What the Leviviricetes Coat Protein Asks of a Minibinder

The target is the coat protein from Leviviricetes, possibly one domain of it, and the binder is a 93-residue minibinder.

Target sequence: MALGNTLTITLDGSGGTAKVLNLIDDGNYSSEYFLPGTTSNFRAKVRHSKESAKAGAIQYIRHNVEFTEEVFADGATPAFIRQAYFVIRHKEGDVEASVTDLGEALSFFMTDTTLTKLFGWES

Starting design, the first incumbent: GLSPEEVVELFKNLPDEKVEELAKEVAKDKGISVEKAKEYAFKGRERARKDPDFKRDTEWNVFMWNREYGPSLEDQLFAVANFPVNEEEMYNQ

Predicted structure:
């Protein structure tokens, strides 16, 4: 099931530019959202999967949210993409609060300051 | 063993009878009918051929498998055939 009929991404955070993507595909445990623009497109994909495991081993579930900006060619500059994605893995039947707390922790860590440092190759 | 990308490419190009053999092993492991396992495995091969997102998810599945169990080719092919069966089971709940 999709997260909703629209998915809003806000560039540059608080006070930034909101992009409202519309649901264009709603498949089995997946969805795709799209917003066309004049210089780029915005695309978001949400997918869920259950990983393979041997009998008796722990079964893991994977959740993936992927944002893509598809930047159009402009003069001598060819088209290119920007992508950011979030993945969380947890065992089947795990404690919801523990899983969502970990996901939230990563989200809070990805501040403008942190992302600027990453762009500057700090680790 | 093969890289995750190489394993998935091999799976995409397996002859039907090899996919059926893998599906029988999956059916035994999951305790489902051979007919269901075959149906889901063939859907998986077709999706891996046509859907770049599913192909990428399948490659990741092999990557995680290799880290957990090692990169034996027989086991890798089982993992790839098992993956779409997992999805169909989730979908049909």
């Amino acid at each position: 099931m999709a997260l909703g009929n629209t998915l809003t991404i806000t560039l540059d955070g608080s006070g930034g530019t909101a992009k409202v993507l519309n649901l264009i595909d709603d498949g089995n445990y997946s969805s795709e959202y799209f917003l066309p623009g004049t210089t780029s497109n915005f695309r978001a994909k949400v997918r869920h999967s259950k990983e393979s495991a041997k009998a008796g081993a722990i079964q893991y579930i994977r959740h993936n949210v992927e944002f893509t900006e598809e930047v159009f060619a402009d003069g001598a500059t060819p088209a290119f993409i920007r992508q950011a994605y979030f993945v969380i893995r947890h065992k089947e039947g795990d404690v919801e609060a523990s899983v969502t707390d970990l996901g939230e922790a990563l989200s809070f860590f990805m501040t403008d300051t942190t992302l600027t440092k990453l762009f500057g190759w700090e680790s | 063993g093969l890289s995750p990308e190489e394993v998935v490419e091999l799976f995409k190009n397996l002859p039907d009878e090899k996919v059926e053999e893998l599906a029988k092993e999956v059916a035994k492991d999951k305790g489902i009918s051979v007919e269901k396992a075959k149906e889901y495995a063939f859907k998986g091969r077709e999706r891996a051929r046509k859907d770049p997102d599913f192909k990428r998810d399948t490659e990741w599945n092999v990557f995680m498998w290799n880290r957990e169990y090692g990169p034996s080719l027989e086991d890798q092919l089982f993992a790839v055939a098992n993956f779409p069966v997992n999805e169909e089971e989730m979908y049909n709940q």

Every structure and every effect described here is computed: the effects come from an interface score given by a structure prediction model, and no experiment has confirmed any of them.

Round 1. Q: On helix 4, binder Asp53 lies against target Lys45 and Arg47 and forms salt bridges with both. On helix 5, binder Tyr91 rests on target Asn28 and Tyr29. Assume the mutations Asp53 to Ala and Tyr91 to Asn are introduced together. Is binding to the target predicted to drop?

A: No, it is predicted to stay about level, so the incumbent is unchanged. Ala53 keeps some packing on Arg47 but has no charge to offer. Asn91 makes a hydrogen bond to Asn28 through its own backbone, while the one from the backbone of binder Met90 to target Tyr29 disappears. Perhaps the loss at 53 is tolerated because binder Asp57 still supplies a negative charge to Arg47.

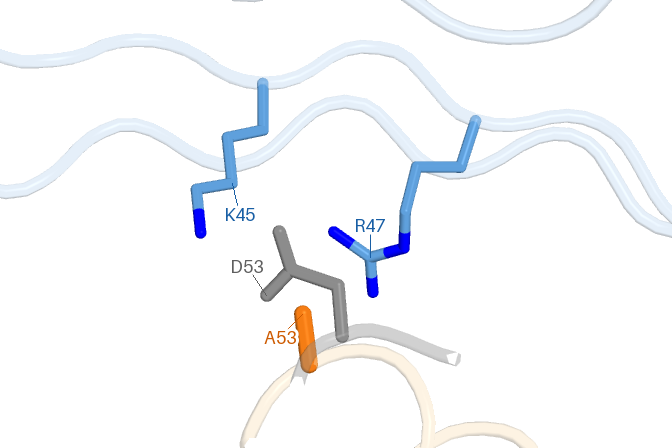
Close-up of binder Asp53 to Ala near target Lys45 and Arg47, with the old side chain in gray, the new one in orange and the target's residues in blue. In every panel, a dashed line is a polar contact in that particular model; only those that persist from model to model count as bonds in the text.

Round 2. Q: Still on helix 5 of the starting design, binder Met90 packs against target Tyr29, Ser49 and Lys50, and its backbone hydrogen-bonds to Tyr29. Binder Tyr91 covers target Asn28 and Tyr29. What is the effect of Met90 to Leu with Tyr91 to Lys on predicted binding?

A: Neutral. The incumbent stays. Leu90 holds on to the backbone hydrogen bond and to its packing on Tyr29 and Lys50, though it gives up Ser49. Lys91 rests on Asn28 alone. A likely reason for the small effect is that leucine, like methionine, is a greasy side chain of moderate size.

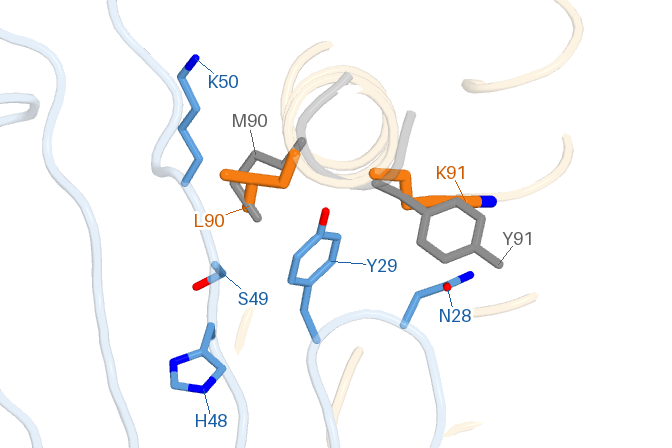
Close-up of binder Met90 to Leu and Tyr91 to Lys, with target Asn28, Tyr29, His48, Ser49 and Lys50.

Round 3. Q: Binder Arg56, on helix 4, has a salt bridge with target Glu66 but also sits close to target Arg47, which carries the same charge. Binder Glu87, on helix 5, only just reaches target Asn28. If the variant with Arg56 to Glu and Glu87 to Gln were made, would it be predicted to lose grip on the target?

A: No, its grip is predicted to tighten by a large margin, and both mutations carry forward in a new incumbent. Glu56 now forms a salt bridge with Arg47. Gln87 packs on target Ser49 and hydrogen-bonds to the backbone of Lys50. Elsewhere, binder Asp29 gains packing on target Ala55 and a hydrogen bond to its backbone. Replacing a like charge with an opposite one beside Arg47 may help, but the pair arrives together and the credit cannot be divided.

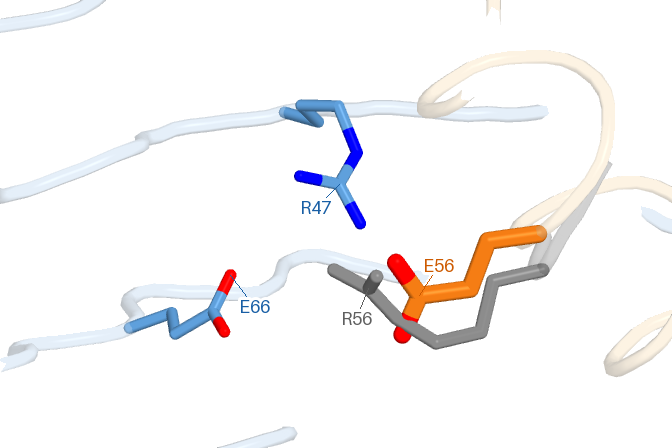
Close-up of binder Arg56 to Glu, with target Arg47 and Glu66.

Round 4. Q: Binder Arg47, on helix 3, has only a marginal contact with target Asn28. Binder Asp57, on helix 4, packs on target Arg47 and pairs with it in a salt bridge. Does the variant with binder Arg47 to Phe and Asp57 to Asn show enhanced predicted affinity over the incumbent?

A: No, it is predicted to be greatly diminished, and neither mutation is kept. This happens despite new packing: Phe47 covers target Asn28 and Tyr29, and binder Phe54 and Gln87 also reach Tyr29. Asn57 still packs on target Arg47 and hydrogen-bonds to target Arg62, but the salt bridge is gone, as are the contacts of binder Asp29 with target Ala55. One plausible factor is that asparagine is neutral and cannot answer Arg47's charge.

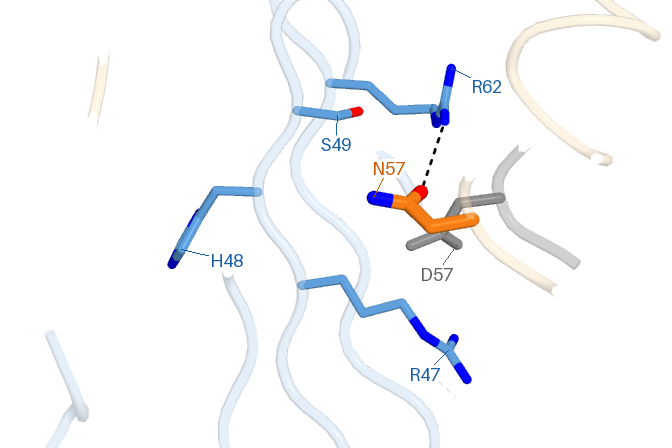
Close-up of binder Asp57 to Asn, with target Arg47, His48, Ser49 and Arg62.

Round 5. Q: In the incumbent, binder Glu56 holds its salt bridge with target Arg47, and binder Asn82, on helix 5, packs on and hydrogen-bonds to target Ser52. How would you describe the predicted impact of Glu56 to Arg, which restores the starting residue, together with Asn82 to His?

A: Negligible, most likely, and the incumbent stands. Arg56 is back beside the like-charged Arg47 and back in its salt bridge with target Glu66. His82 packs on Ser52 and hydrogen-bonds to the backbone of target Ala53. Binder Met64 no longer packs on target Glu51, and binder Asp75 loses its salt bridge with target Lys54. Since Gln87 is still present, the gain in round 3 may not rest on Glu56 alone, though His82 could be masking a cost.

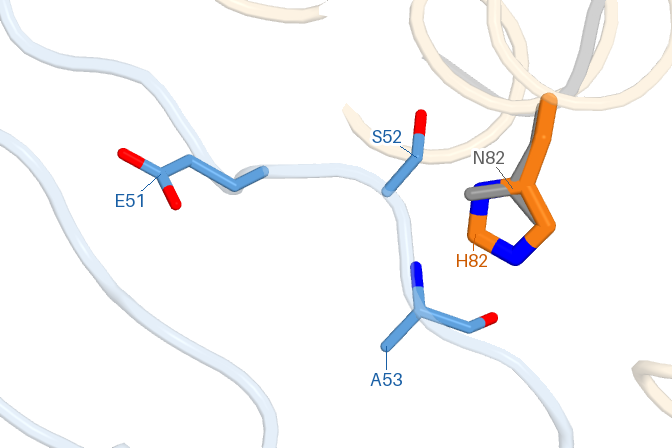
Close-up of binder Asn82 to His, with target Glu51, Ser52 and Ala53.

Round 6. Q: Binder Ala79, on helix 5, uses its backbone to hydrogen-bond to target Ser52. Further along, binder Gln87 packs on target Ser49 and hydrogen-bonds to the backbone of Lys50. I wonder if you could help me understand the effect of Ala79 to Gln with Gln87 to Met on how well the binder is predicted to recognise the target.

A: Recognition is predicted to suffer badly, and the incumbent remains. The model no longer places the binder with confidence, so there are no new contacts worth reading. Methionine cannot replace glutamine's side-chain hydrogen bond to Lys50, which may contribute, but the larger residue at 79 could matter just as much.

Round 7. Q: Binder Asp29, on helix 2, packs on target Lys54 and Ala55 and hydrogen-bonds to the backbone of Ala55. Binder Met64, on helix 4, packs on target Glu51 and Arg89. Assume Asp29 to Tyr and Met64 to Asn are introduced. Is binding to the target predicted to drop?

A: No, it is predicted to hold about level, and the incumbent is retained. Binder Tyr29 still packs on Lys54 and Ala55, and its hydrogen bond shifts to the backbone of target Ala53. Asn64 keeps both of its neighbours and adds a hydrogen bond to Glu51. Binder Asp57 also gains a salt bridge with target Arg62. Both newcomers can pack and hydrogen-bond, which probably explains why so little changes.

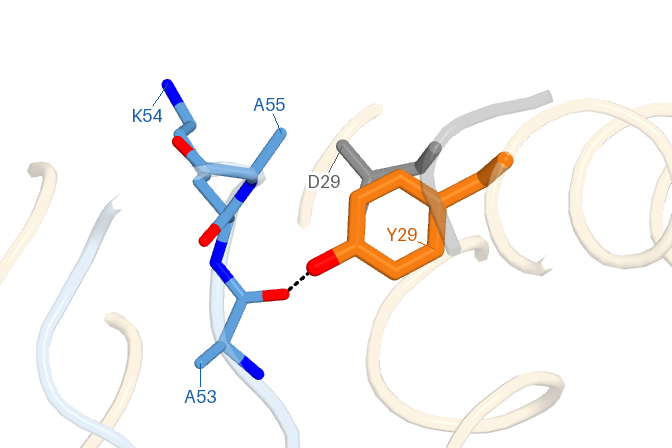
Close-up of binder Asp29 to Tyr, with target Ala53, Lys54 and Ala55.

Round 8. Q: Two helix 4 residues change next. Binder Asp57 packs on target Arg47 and forms a salt bridge with it, while binder Asn61 hydrogen-bonds to target Ser52, including its backbone. What is the effect of Asp57 to Pro with Asn61 to Met on predicted binding?

A: Negative, and strongly so. The incumbent stays. The model finds no placement it trusts, which leaves the contacts of Pro57 and Met61 unknown. Proline tends to disrupt a helix, so damage to helix 4 itself is a reasonable suspicion, although the loss of asparagine at 61 is not separated from it.

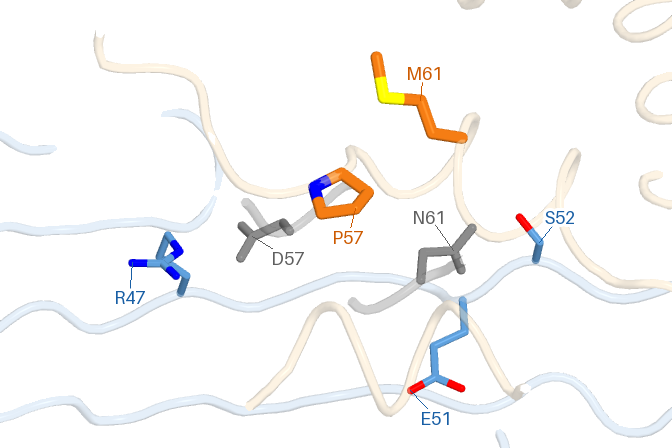
Close-up of binder Asn61 to Met and Asp57 to Pro, the variant laid onto the earlier design's pose, with target Arg47, Glu51 and Ser52.

Round 9. Q: On helix 5, binder Asn86 packs on target Lys50 and hydrogen-bonds to the backbone of Glu51. Binder Met90 packs on target Tyr29 and Lys50, with its backbone hydrogen-bonded to Tyr29. If the variant with Asn86 to Ser and Met90 to Ile were made, would it be predicted to lose grip on the target?

A: Yes, its grip is predicted to loosen greatly, so the incumbent is kept. Once more the predicted complex is too uncertain to show what the new residues touch. Serine is shorter than asparagine and may fail to reach Glu51's backbone, but isoleucine's part in the loss cannot be ruled out.

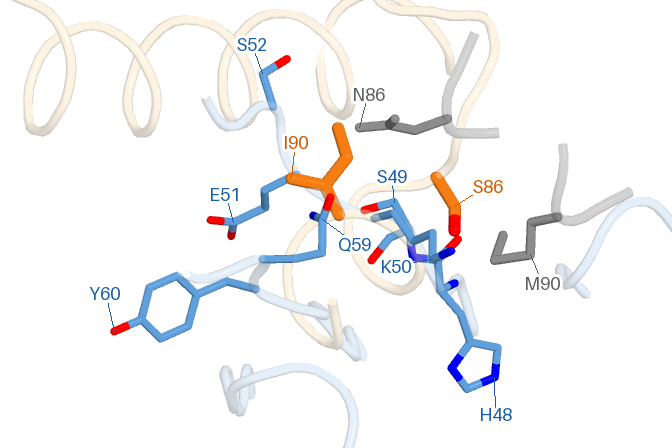
Close-up of binder Asn86 to Ser and Met90 to Ile, the variant laid onto the earlier design's pose, with target His48, Ser49, Lys50, Glu51, Ser52, Gln59 and Tyr60.

Round 10. Q: Binder Asp53 again has its salt bridges with target Lys45 and Arg47, though it also lies near target Glu32, a like charge. Binder Met90 has its packing on target Tyr29 and Lys50 and its backbone hydrogen bond to Tyr29. Does the variant with Asp53 to Trp and Met90 to Leu show enhanced predicted affinity over the incumbent?

A: No, it is predicted to be plainly diminished, and the incumbent holds. Trp53 packs on target Ser30 and Lys45. Leu90 touches only Tyr29 and loses the backbone hydrogen bond. New contacts do appear: binder Asp57 pairs with target Arg62, and binder Trp60 packs on target Tyr85 and Val87. Lost charge at 53 is a weak explanation by itself, because Ala53 came out level in the starting design, so tryptophan's bulk may be part of the problem.

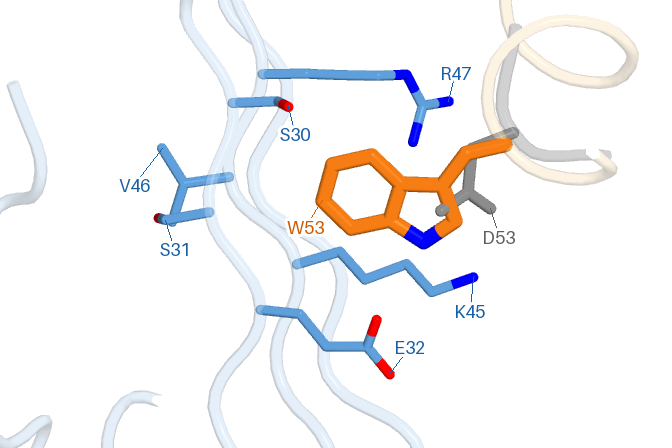
Close-up of binder Asp53 to Trp, with target Ser30, Ser31, Glu32, Lys45, Val46 and Arg47.

Round 11. Q: Binder Met64 packs on target Glu51 and Arg89, and binder Gln87 has its packing on target Ser49 and its hydrogen bond to the backbone of Lys50. How would you describe the predicted impact of Met64 to Leu with Gln87 to Tyr?

A: Negative, most likely, and by a large amount. The incumbent is untouched. Leu64 keeps Arg89 but lets go of Glu51. Tyr87 makes only a faint contact with target Asn28, although binder Met90 picks up packing on Ser49. The missing hydrogen bond to Lys50's backbone is a likely contributor, with the change at 64 as a possible partner.

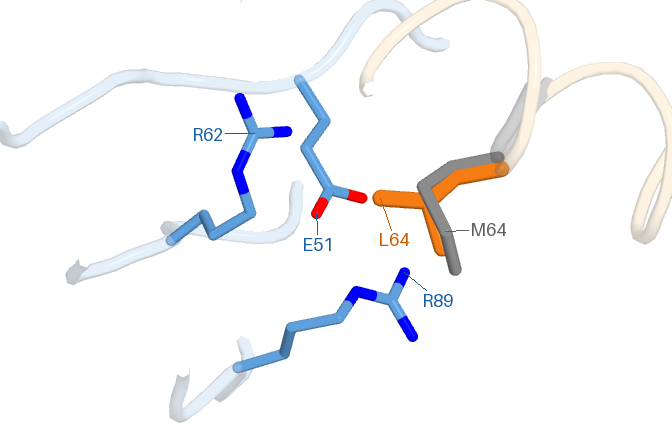
Close-up of binder Met64 to Leu, with target Glu51, Arg62 and Arg89.

Round 12. Q: Binder Asp57 has its salt bridge with target Arg47, and binder Asn86 has its packing on target Lys50 and its hydrogen bond to the backbone of Glu51. I wonder if you could help me understand the effect of Asp57 to Met with Asn86 to Gly on how well the binder is predicted to recognise the target.

A: Recognition is predicted to suffer plainly, and the incumbent remains. Met57 still packs on Arg47, now without a charge, and Gly86 scarcely meets Lys50. Binder Phe83 loses its packing on Glu51. Some compensation appears, since binder Trp60 packs on target Arg47 and Asn64, and binder Glu89 forms a salt bridge with Lys50. Glycine has no side chain with which to replace asparagine's hydrogen bond, a probable part of the cost.

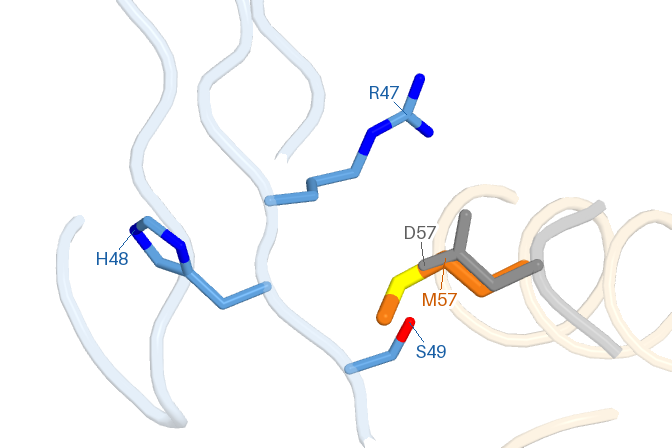
Close-up of binder Asp57 to Met, with target Arg47, His48 and Ser49.

Round 13. Q: Binder Asp75, at helix 5, forms a salt bridge with target Lys54. On the same helix, binder Phe83 packs on target Ser49 and Glu51, and its backbone hydrogen-bonds to Ser52. Assume Asp75 to Tyr and Phe83 to Val are introduced. Is binding to the target predicted to drop?

A: Yes, it is predicted to drop sharply, and the incumbent stays in place. The binder's position on the target becomes unreliable in the model, so nothing can be said about what Tyr75 or Val83 meets. Valine is much smaller than phenylalanine and would probably cover less surface, but the lost charge at 75 is an equally open suspect.

Round 14. Q: Binder Lys36, on helix 3, has no steady contact with the target. Binder Asn82, on helix 5, packs on and hydrogen-bonds to target Ser52. What is the effect of Lys36 to Glu with Asn82 to Gln on predicted binding?

A: Positive. The gain is plain, and both mutations carry forward into a new incumbent. Glu36 still meets nothing on the target. Gln82 packs on Ser52 and hydrogen-bonds to the backbone of target Ala53. Nearby, binder Asn86 gains a hydrogen bond to target Gln59, and binder Met90 packs on Ser49. Glutamine's extra length may be what lets it reach Ala53, though the contacts cannot exclude an indirect effect from position 36.

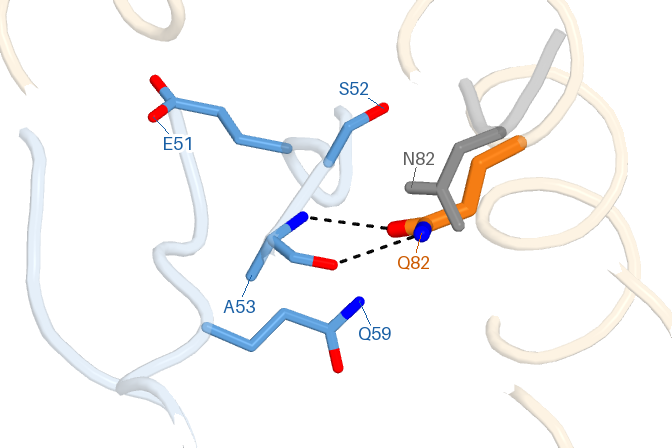
Close-up of binder Asn82 to Gln, with target Glu51, Ser52, Ala53 and Gln59.

Round 15. Q: Binder Glu56 pairs with target Arg47 while sitting near target Glu66, a like charge. Binder Glu89, on helix 5, forms a salt bridge with target Lys50. If the variant with Glu56 to Leu and Glu89 to Asp were made, would it be predicted to lose grip on the target?

A: Yes, its grip is predicted to loosen severely, and the incumbent is kept. The model offers no dependable placement from which to read new contacts. Leucine can pair with neither Arg47, as glutamate does, nor Glu66, as arginine does, which may be why it fares worse here than Arg56 did. The shorter acid at 89 may also play a part.

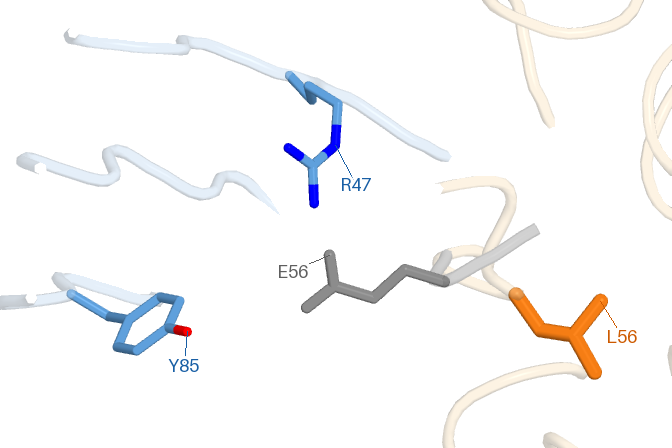
Close-up of binder Glu56 to Leu, the variant laid onto the earlier design's pose, with target Arg47 and Tyr85.

Round 16. Q: Binder Lys12, on helix 1, and binder Ser72, in a loop, both lack any steady contact with the target. Does the variant with Lys12 to Leu and Ser72 to Asp show enhanced predicted affinity over the incumbent?

A: No, it is predicted to be comparable, so the incumbent does not change. Leu12 and Asp72 find no steady contact either. Their distance from the interface is the likely reason that even a change of charge has little effect.

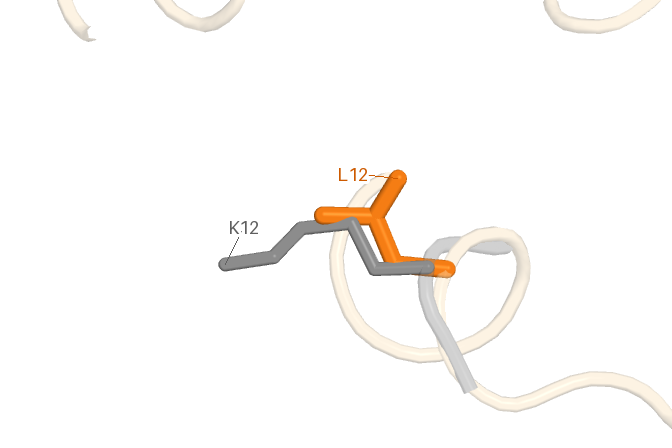
Close-up of binder Lys12 to Leu, where no target residue is close enough to be drawn.

Round 17. Q: Binder Glu56 has its salt bridge with target Arg47, and binder Asp75 has one with target Lys54. How would you describe the predicted impact of Glu56 to Asp with Asp75 to Val?

A: Negative, most likely, and large. The incumbent stands. Neither Asp56 nor Val75 keeps a steady contact with the target. Binder Asp57 gains a salt bridge with target Arg62, and binder Gln87 a hydrogen bond to the backbone of target His48. Against that, binder Tyr69 loses Ala53, binder Asn86 loses Gln59 and binder Tyr91 loses Asn28. Aspartate has the right charge but is shorter than glutamate, so it may not reach Arg47.

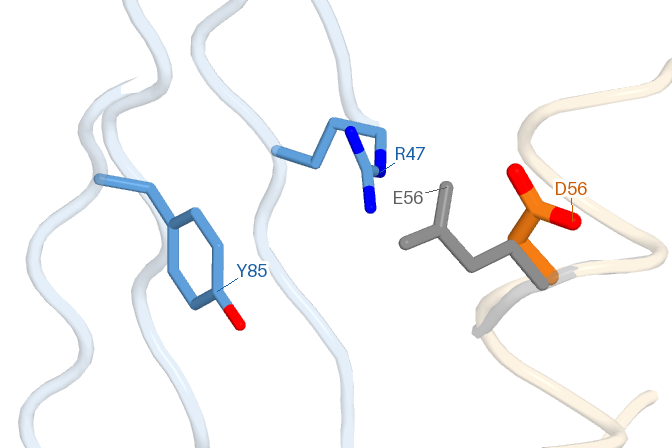
Close-up of binder Glu56 to Asp, with target Arg47 and Tyr85.

Round 18. Q: Binder Trp65, on helix 4, packs on target Ser52, Ala53 and Lys54. Binder Gln87 packs on target Ser49 and hydrogen-bonds to the backbone of Lys50. I wonder if you could help me understand the effect of Trp65 to Tyr with Gln87 to Asp on how well the binder is predicted to recognise the target.

A: Recognition is predicted to suffer heavily, and the incumbent is retained. Tyr65 covers the same three residues as tryptophan did, but Asp87 has no steady contact, and binder Asn86 loses its hydrogen bond to Gln59. The contacts point more towards 87, where aspartate's shorter side chain may not reach, yet tyrosine's smaller surface could also cost something.

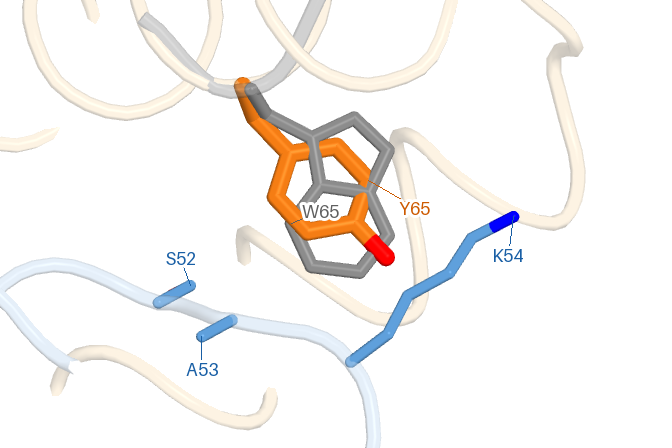
Close-up of binder Trp65 to Tyr, with target Ser52, Ala53 and Lys54.

Round 19. Q: Binder Ala79 hydrogen-bonds through its backbone to target Ser52. Binder Asn86 packs on target Lys50 and hydrogen-bonds to the backbone of Glu51 and to Gln59. Assume Ala79 to Met and Asn86 to Leu are introduced. Is binding to the target predicted to drop?

A: Yes, it is predicted to drop far below the incumbent, which stays. Met79 keeps the backbone hydrogen bond and adds packing on Ser52, and binder Gln82 gains a hydrogen bond to Ser52. Leu86 still packs on Lys50 but makes neither hydrogen bond. Binder Asp29 also loses Ala55, and the backbone of Met90 loses Tyr29. Leucine's inability to hydrogen-bond through its side chain is a likely part of the loss.

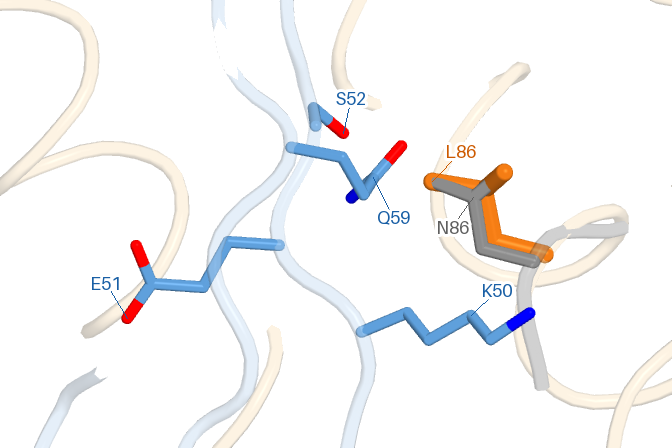
Close-up of binder Asn86 to Leu, with target Lys50, Glu51, Ser52 and Gln59.

The overall best is the incumbent set in round 14. It differs from the starting design by Arg56 to Glu, Glu87 to Gln, Lys36 to Glu and Asn82 to Gln, and is predicted to bind far better.

Final design: GLSPEEVVELFKNLPDEKVEELAKEVAKDKGISVEEAKEYAFKGRERARKDPDFKEDTEWNVFMWNREYGPSLEDQLFAVAQFPVNQEEMYNQ

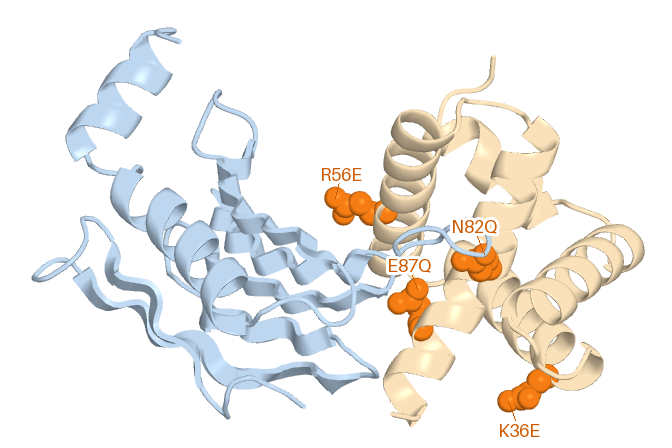
The whole final complex, with the target in pale blue, the binder in pale orange and the side chains that differ from the start shown as orange spheres.

What does this target want from a binder? The predictions favor helices 4 and 5 as the main contact surface, matched to a target stretch rich in positive charge and exposed backbone. Acids suit the charged part: Asp57 and Glu56 face target Arg47, Asp75 faces Lys54, and Glu89 faces Lys50. Changes at these positions mostly accompany losses, with one exception, as Arg56 holds level when His82 comes with it. Asp53 is less strict, since alanine is tolerated there in the starting design.

Along helix 5, the predictions favor side chains that can reach and hydrogen-bond. Gln87 accompanies a large gain, while methionine, tyrosine and aspartate there all accompany large losses. Asn86 is never replaced without a cost by serine, glycine or leucine. Gln82 looks best at its position, with histidine a possible alternative. Every one of these changes has a partner, so the pattern is suggestive, not proven.

Around these polar contacts, packing by Trp65, Tyr69, Phe83 and Met90 appears useful. Small Ala79 is worth keeping, as both larger residues tried there come with heavy losses. Positions 29, 64 and 91 show some tolerance, though Leu64 appears in a poor pair.

What to avoid, on these predictions, is proline within helix 4, neutral residues in place of the key acids, and greasy residues where a side chain hydrogen-bonds to the target's backbone. Extra packing does not reliably repay those losses, and changes far from the interface, such as those at 12 and 72, offer little.